Nanobody design against a Pseudoalteromonas glutaredoxin family protein

The target is a glutaredoxin family protein from an unclassified Pseudoalteromonas.

Target sequence: MSNLESSLRVELFYKEYCPFCKMVVKYINHQELNVELRETSLVSEYNEELVKEGGKKQVPCLKIIQAGNKTKWLYESMDIITYLKKHAAKLKLVE

Starting nanobody, numbered sequentially along the chain: EVQLVESGGGLVQAGGSLRLSCVASGITSPLEMMAWYRQPPGNERDWVATIFDVHTKYADSVKGRFTVSRDNAKNTLYLQMNSLEPEDTATYYCWDMENNIWGQGTLVTVSS

In silico complex, binder last:
């Protein structure tokens, strides 16, 4: 593959009423990043996945899915924003 | 074009206080998503504090000692630093997260 598109896929676990979740979502939208949004209070399966696989029910949390389905879980809004900024080129929205 | 200028740094004795200012120019809207970072000598920039709308968040190392605030009428972000320790020695930067603009930094030196 010779283009900058990659297998990097990210999902944000969040709650609508959470202020720092809103901050991360606003950042994602403003930077036009392709991030899948998983609202944990509306869909119980998302909350169950966050707790079981991520290890904490804390939001916001970024699930990072790399090549080979290797998964990392990144908590803390400012760490999430730092990660998204670093990887912005790989996360551009697909038109 | 947005520019950020930090000021208020200097030399202070351990236990002392300083207030840093970050003045934004070229902005006509409120500074909604702002952060303070610091870079200790020979190290990477570390997160210090964030303000988003009316909400604030702090790194554990400064919680209870530092306070971030904003005066939208003056387009100014503040960092009040109390009970300063030698470990707080660093160049302090403000970051406009929405516009992705950093200031030039202001040096804080805390002597023991």
């Amino acid at each position: 593959m010779s283009n900058l598109e990659s297998s990097l896929r990210v999902e944000l676990f969040y709650k609508e009423y959470c202020p720092f979740c809103k901050m991360v979502v606003k950042y994602i939208n403003h930077q036009e990043l392709n991030v899948e949004l998983r609202e944990t209070s509306l869909v119980s399966e998302y909350n169950e996945e966050l707790v079981k696989e991520g290890g904490k029910k804390q939001v916001p949390c970024l699930k990072i899915i790399q090549a080979g389905n290797k998964t990392k879980w990144l908590y803390e809004s400012m760490d999430i924003i730092t990660y998204l900024k670093k990887h912005a080129a790989k996360l551009k929205l697909v038109e | 074009e947005v520019q950020l200028v930090e000021s208020g740094g200097g030399l202070v004795q351990a236990g002392g206080s300083l207030r840093l200012s970050c003045v934004a120019s070229g902005i006509t809207s409120p500074l909604e998503m702002m952060a303070w970072y610091r870079q200790p000598p020979g190290n990477e920039r570390d997160w210090v504090a964030t303000i988003f709308d009316v909400h604030t968040k702090y790194a554990d190392s400064v919680k209870g000692r530092f306070t971030v605030s904003r005066d939208n009428a003056k387009n100014t972000l503040y960092l009040q630093m109390n009970s300063l320790e030698p470990e707080d020695t660093a160049t302090y930067y403000c970051w406009d997260m929405e516009n992705n603009i950093w200031g030039q930094g202001t040096l804080v030196t805390v002597s023991s």

All structures and binding effects described here are computed and would need to be confirmed by experiment.

The first variant, D53G+K57R+E98D, is predicted to destabilize the complex. Binder E98, in CDR3, forms a salt bridge with target K26, lies against H30 and makes a backbone hydrogen bond to it. Aspartate keeps the charge but is a carbon shorter and only grazes this area. In CDR2, R57 rests on target F20 as the lysine does, and position 53 has no lasting contact either way. The lost hold around H30 is the likeliest cause, and the starting sequence remains the working design.

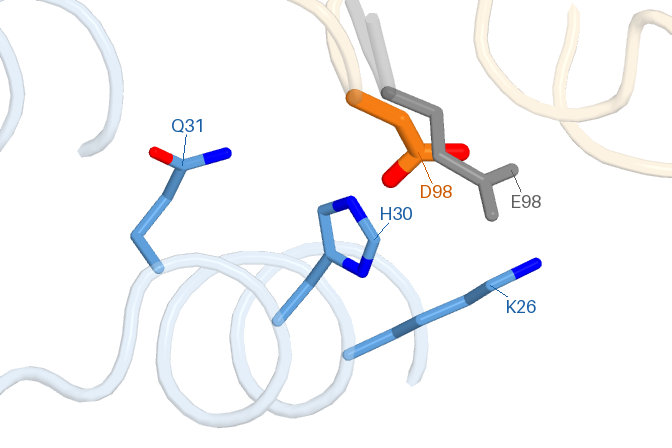
E98D near target K26, H30 and Q31, with the old side chain in gray, the new one in orange and target residues in blue. These views use one predicted model apiece and draw its polar contacts as dashes; the text follows the consensus of the predictions, so the two can differ.

With F52E+T56A+N100D, the modelled interface deteriorates sharply, and the nanobody can no longer be placed reliably. In the working design, CDR2 residue F52 covers target P19, K22 and M23, whereas T56 only brushes F20 and CDR3 residue N100 hydrogen bonds to K85. Putting a carboxylate on the largely nonpolar surface under F52 is a plausible cause, though it is not tested alone.

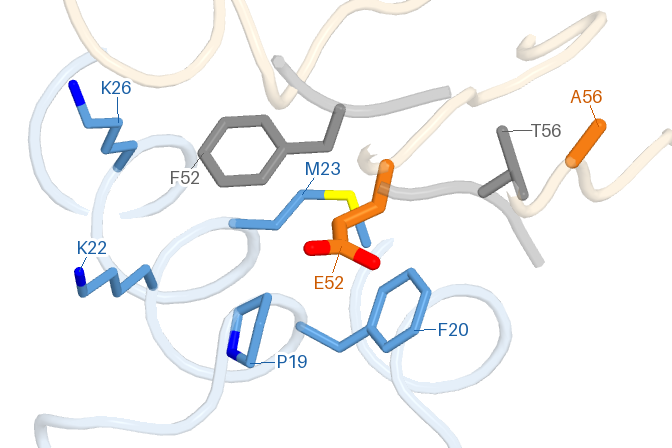
F52E and T56A beside target P19, F20, K22 and M23.

F52W+K57I+M97L is also predicted to destabilize the complex strongly and yields no dependable binding mode. The mutations enlarge the ring at 52, remove the charge beside target F20, and replace the CDR3 methionine that lies among target M23, M78 and I81. Branched leucine may fit less readily than flexible methionine, but the three effects cannot be separated.

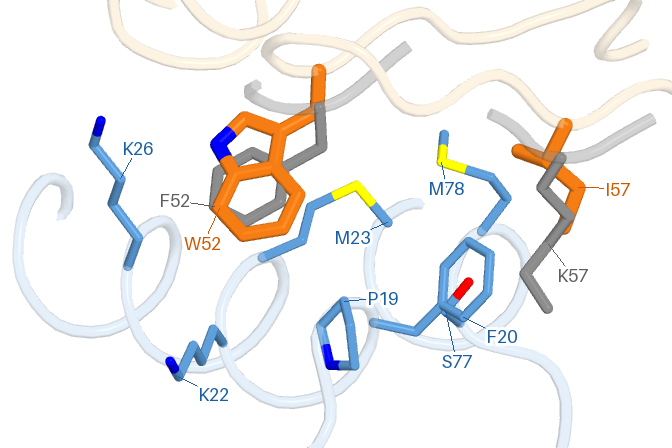
F52W and K57I with target P19, F20, K22 and M23.

S29Y+D53G+N100D leaves the modelled interface about as good as before and is not kept. Binder positions 29 and 53 stay clear of the target, while D100 turns the hydrogen bond with target K85 into a salt bridge. An exposed ion pair may gain little over contact with water. The result also suggests that D53G and N100D were not the main liabilities in the earlier variants.

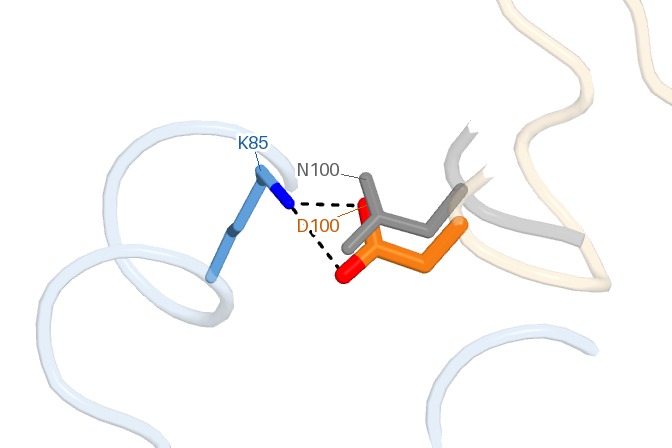
N100D next to target K85.

A large deterioration of the modelled interface follows M33F+T50N+N100H, with no trustworthy placement of the binder. CDR1 residue M33 normally fits against target M23, K26 and Y27, and CDR2 residue T50 against M23 and M78. A rigid ring at 33 or a polar amide at 50 could disturb this hydrophobic center, and H100 also replaces the partner of target K85.

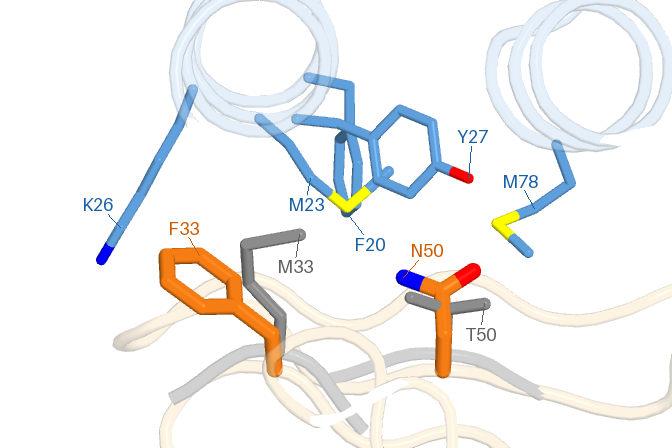
M33F and T50N laid onto the earlier design's pose, near target M23, K26, Y27 and M78.

A35G+W95H is predicted to destabilize the complex, and its binding geometry is uncertain. W95, in CDR3, spreads across target I81 and K85, while A35, in CDR1, only skims M78. Histidine offers a smaller, more polar ring, and glycine may loosen the nanobody's own fold, so either could contribute.

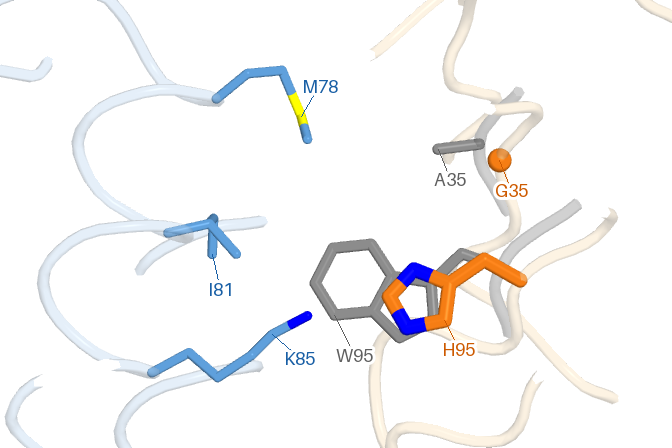
W95H and A35G near target M78, I81 and K85.

For E32Q+F52R, the modelled interface deteriorates greatly and no convincing pose emerges. Glutamine cannot retain the salt bridge between CDR1 residue E32 and target K26. Arginine replaces the ring over target P19 and M23 and brings a positive charge near K22, which looks the more disruptive change.

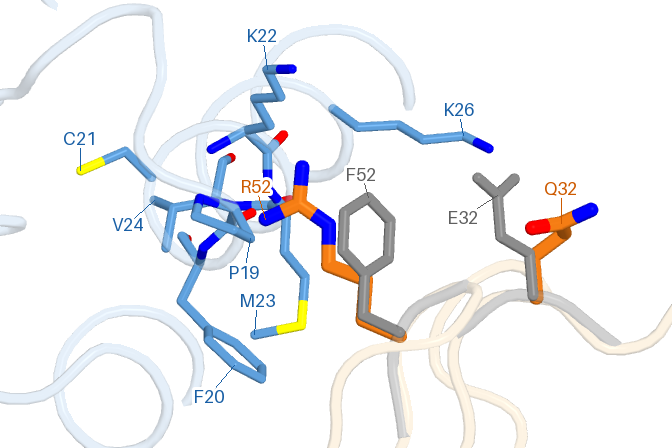
F52R and E32Q laid onto the earlier design's pose, near target P19, K22, M23 and K26.

T50A+T56I+N100S is predicted to stabilize the complex and becomes the working design. The mutated residues themselves add no contacts: A50 keeps target M78 but leaves M23, I56 still only brushes F20, and S100 gives up the hydrogen bond to K85 for a faint contact with Q31.

The gains appear nearby. Framework residue W47 now lies against target E76 and hydrogen bonds to D79, and binder K57 forms a salt bridge with E76. In exchange, binder M97 leaves target M23, and binder D46 comes near the like-charged D79. A smaller residue at 50 may let this face of the nanobody settle closer, although no variant isolates T50A.

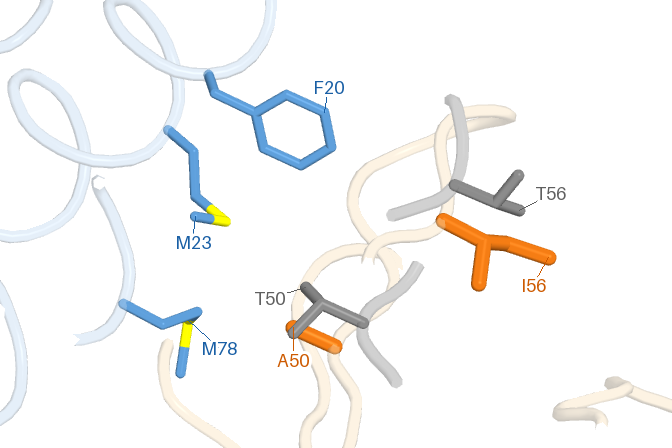
T50A and T56I with target F20, M23 and M78.

The modelled interface deteriorates with S29E+K57Q+S100N. Q57 stays on target F20 and hydrogen bonds to E76 and S77, but the salt bridge is gone, and binder W47 also loses E76. Position 29 remains out of contact and N100 is only marginally involved. Neutral hydrogen bonds appear to be a poor substitute for the lysine's charge here.

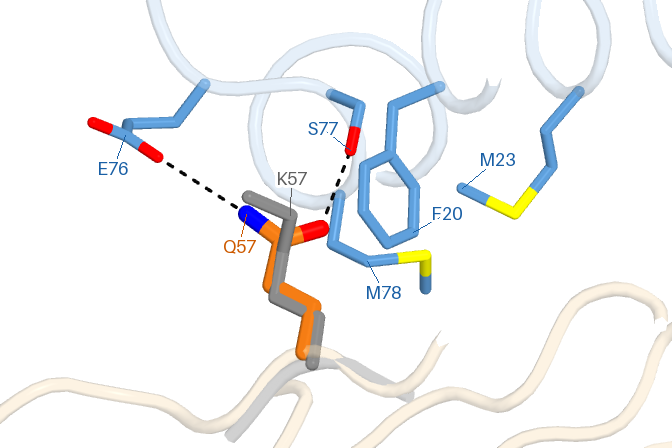
K57Q among target F20, E76 and S77.

H55I+K57I+N99Y is likewise predicted to destabilize the complex. In CDR2, I55 retains the histidine's contacts with target P19 and F20, and I57 touches F20 and M23 but abandons E76. Binder F52 slips off target P19, and Y99, in CDR3, finds no partner. Losing the E76 salt bridge is common to this variant and the last, which supports a role for the lysine.

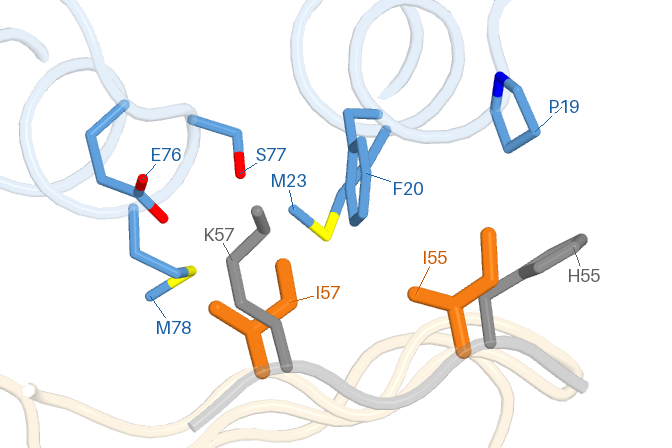
K57I and H55I near target P19, F20, M23 and E76.

E32R+F52Y makes no appreciable difference to the modelled interface, so the working design stands. Y52 covers target P19, K22 and M23 just as phenylalanine does. R32 replaces a salt bridge with a like charge near target K26, yet no net penalty appears, perhaps because both long side chains can turn toward solvent.

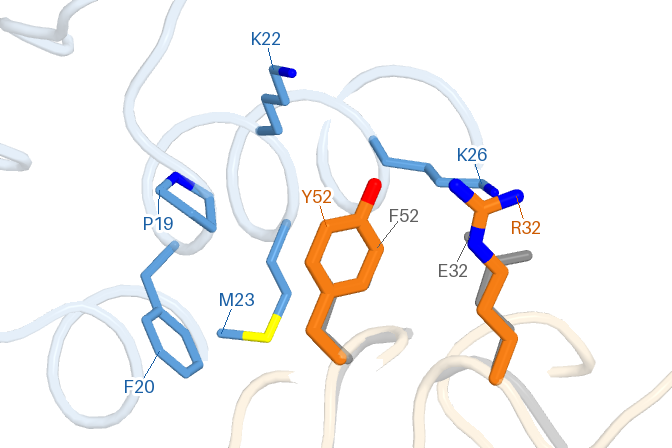
F52Y and E32R beside target P19, K22, M23 and K26.

The predicted stability is again essentially unchanged with E32M+F52Y+N99Y, which is also set aside. Y52 keeps the same contacts, and neither M32 nor Y99 engages the target consistently. Unless tyrosine compensates in both variants, the salt bridge from binder E32 to target K26 is dispensable. That points to F52R as the main problem in E32Q+F52R.

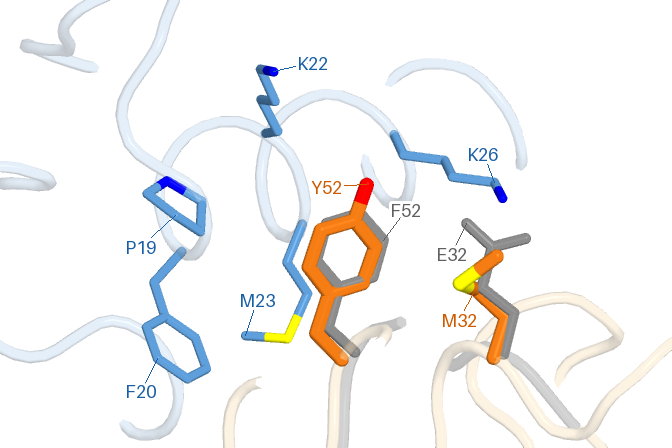
F52Y and E32M with target P19, K22, M23 and K26.

F52N+M97R+E98D is predicted to destabilize the complex severely, leaving the binder without a well-defined position. It removes the ring at 52, puts a charge where M97 meets target M78 and I81, and shortens the side chain that reaches K26 and H30. Any of these could be costly.

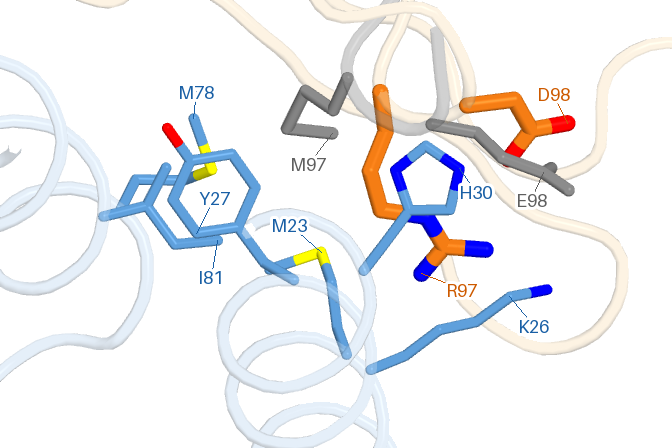
M97R and E98D laid onto the earlier design's pose, near target K26, H30, M78 and I81.

Under F52Q+I56N+E98W, the modelled interface deteriorates markedly. Q52 keeps target M23 and hydrogen bonds to S77, but uncovers P19 and K22, while N56 loses its slight contact with F20. W98 leans on target K26 and retains the backbone hydrogen bond to H30, without the salt bridge or the packing against H30. Binder D53 moves onto target M23 and binder M33 leaves Y27, suggesting a shifted fit once the ring at 52 is gone.

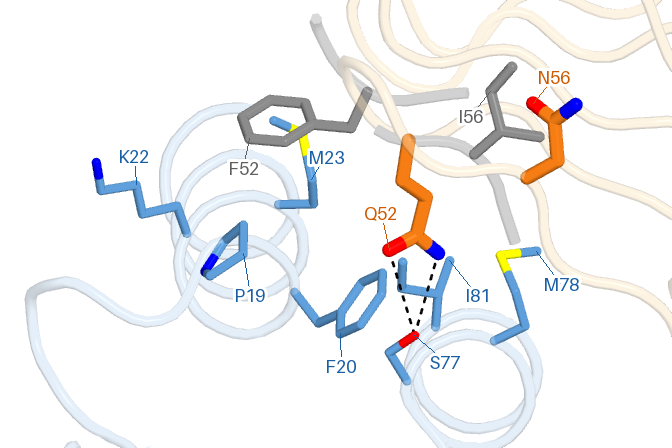
F52Q and I56N near target P19, F20, K22, M23 and S77.

The pair F52W+H55N is predicted to destabilize the complex. W52 reaches the same target residues as phenylalanine, P19, K22 and M23, whereas N55 holds F20 but loses P19. Thinner coverage of the proline may be responsible, though a poorer fit of the bulkier tryptophan cannot be excluded.

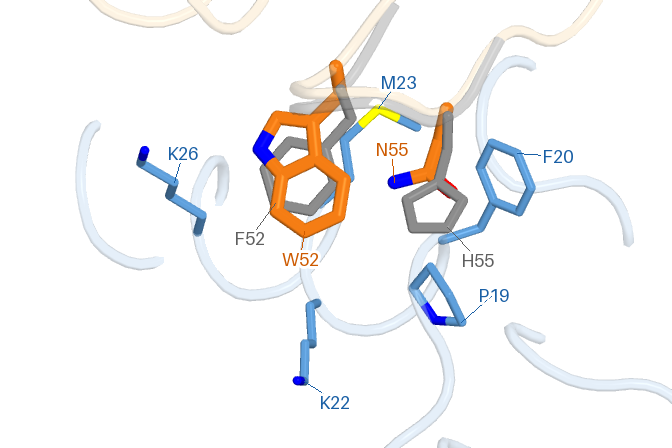
F52W and H55N beside target P19, F20, K22 and M23.

With E98P+N99L the modelled interface improves, and this variant becomes the working design. P98 gives up the salt bridge to target K26 but remains against H30, and the backbone hydrogen bond now goes to Q31, which L99 lightly touches. Binder M97 regains target M23 and releases I81. Proline may hold CDR3 in a suitable shape, though leucine could share the credit. Since D98 and W98 both lost the packing on H30, that contact seems more important than the charge.

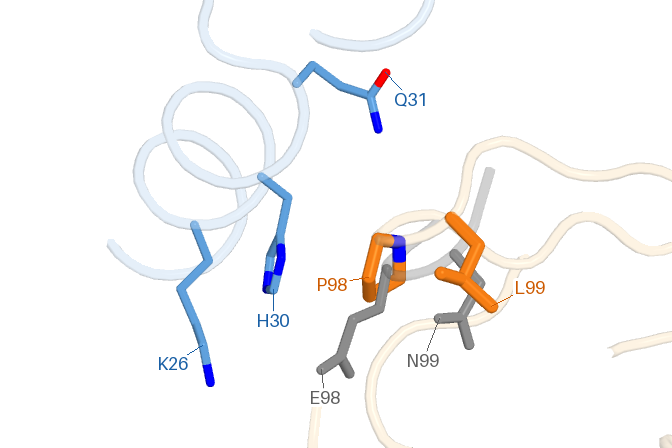
E98P and N99L with target K26, H30 and Q31.

A50I+H55Y is predicted to destabilize the complex considerably and is not kept. I50 touches target M23 as well as M78, and Y55 retains P19 and F20, so the mutated sites look sound. Elsewhere, however, binder K57 no longer packs against target E76, and binder M97 trades M78 for I81. Extra bulk at 50 may wedge the surfaces apart, consistent with the earlier gain alongside alanine, but tyrosine may also contribute.

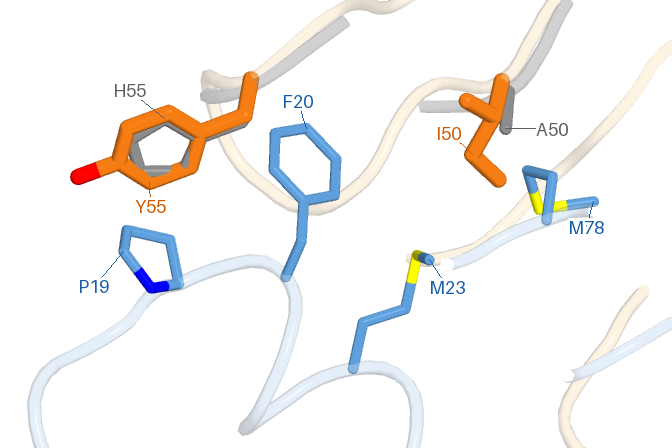
H55Y and A50I near target P19, F20, M23 and M78.

The best design overall carries T50A+T56I+E98P+N99L+N100S. It is predicted to form a far more stable complex than the starting nanobody, and its interface is modelled with confidence.

Final sequence: EVQLVESGGGLVQAGGSLRLSCVASGITSPLEMMAWYRQPPGNERDWVAAIFDVHIKYADSVKGRFTVSRDNAKNTLYLQMNSLEPEDTATYYCWDMPLSIWGQGTLVTVSS

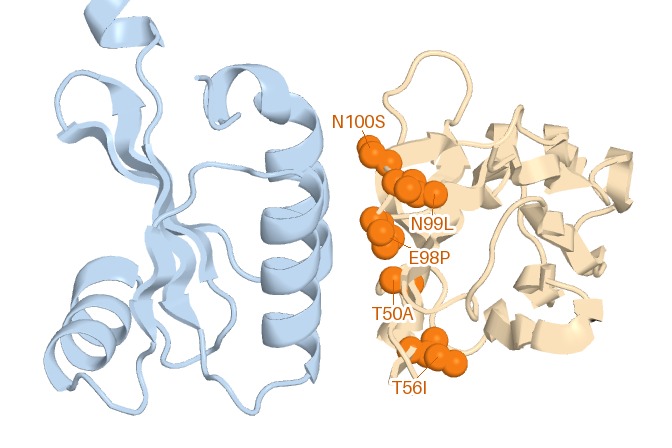
The final complex, with the target in pale blue, the binder in pale orange and side chains that differ from the start as orange spheres.

The predictions favor a binder that covers the target's helical surface around M23 and M78 with nonpolar side chains. Methionines at binder positions 33 and 97, framework Y37 and W47, and a small alanine at 50 fill this center. Position 52 suits phenylalanine or tyrosine over target P19, K22 and M23, with binder H55 covering P19 and F20. Binder W95 supplies a broad ring against target Y27, I81 and K85, and P98 sits against H30.

At the rim, the best-supported charge is binder K57, which lies along target F20 and pairs with E76. The final model also has hydrogen bonds from binder Y37 to target T82 and binder W47 to target D79, and a salt bridge from binder E44 to target K86, none probed by mutation. Salt bridges to target K26 and K85 appear optional, and binder positions 29, 32 and 53 seem tolerant.

The predictions disfavor charged or amide side chains at 52, a bulky or amide residue at 50, a neutral residue at 57, and replacing M33, W95 or M97. Because every variant combines mutations, these preferences are inferences, and the firmest are those seen repeatedly, at 52 and 57.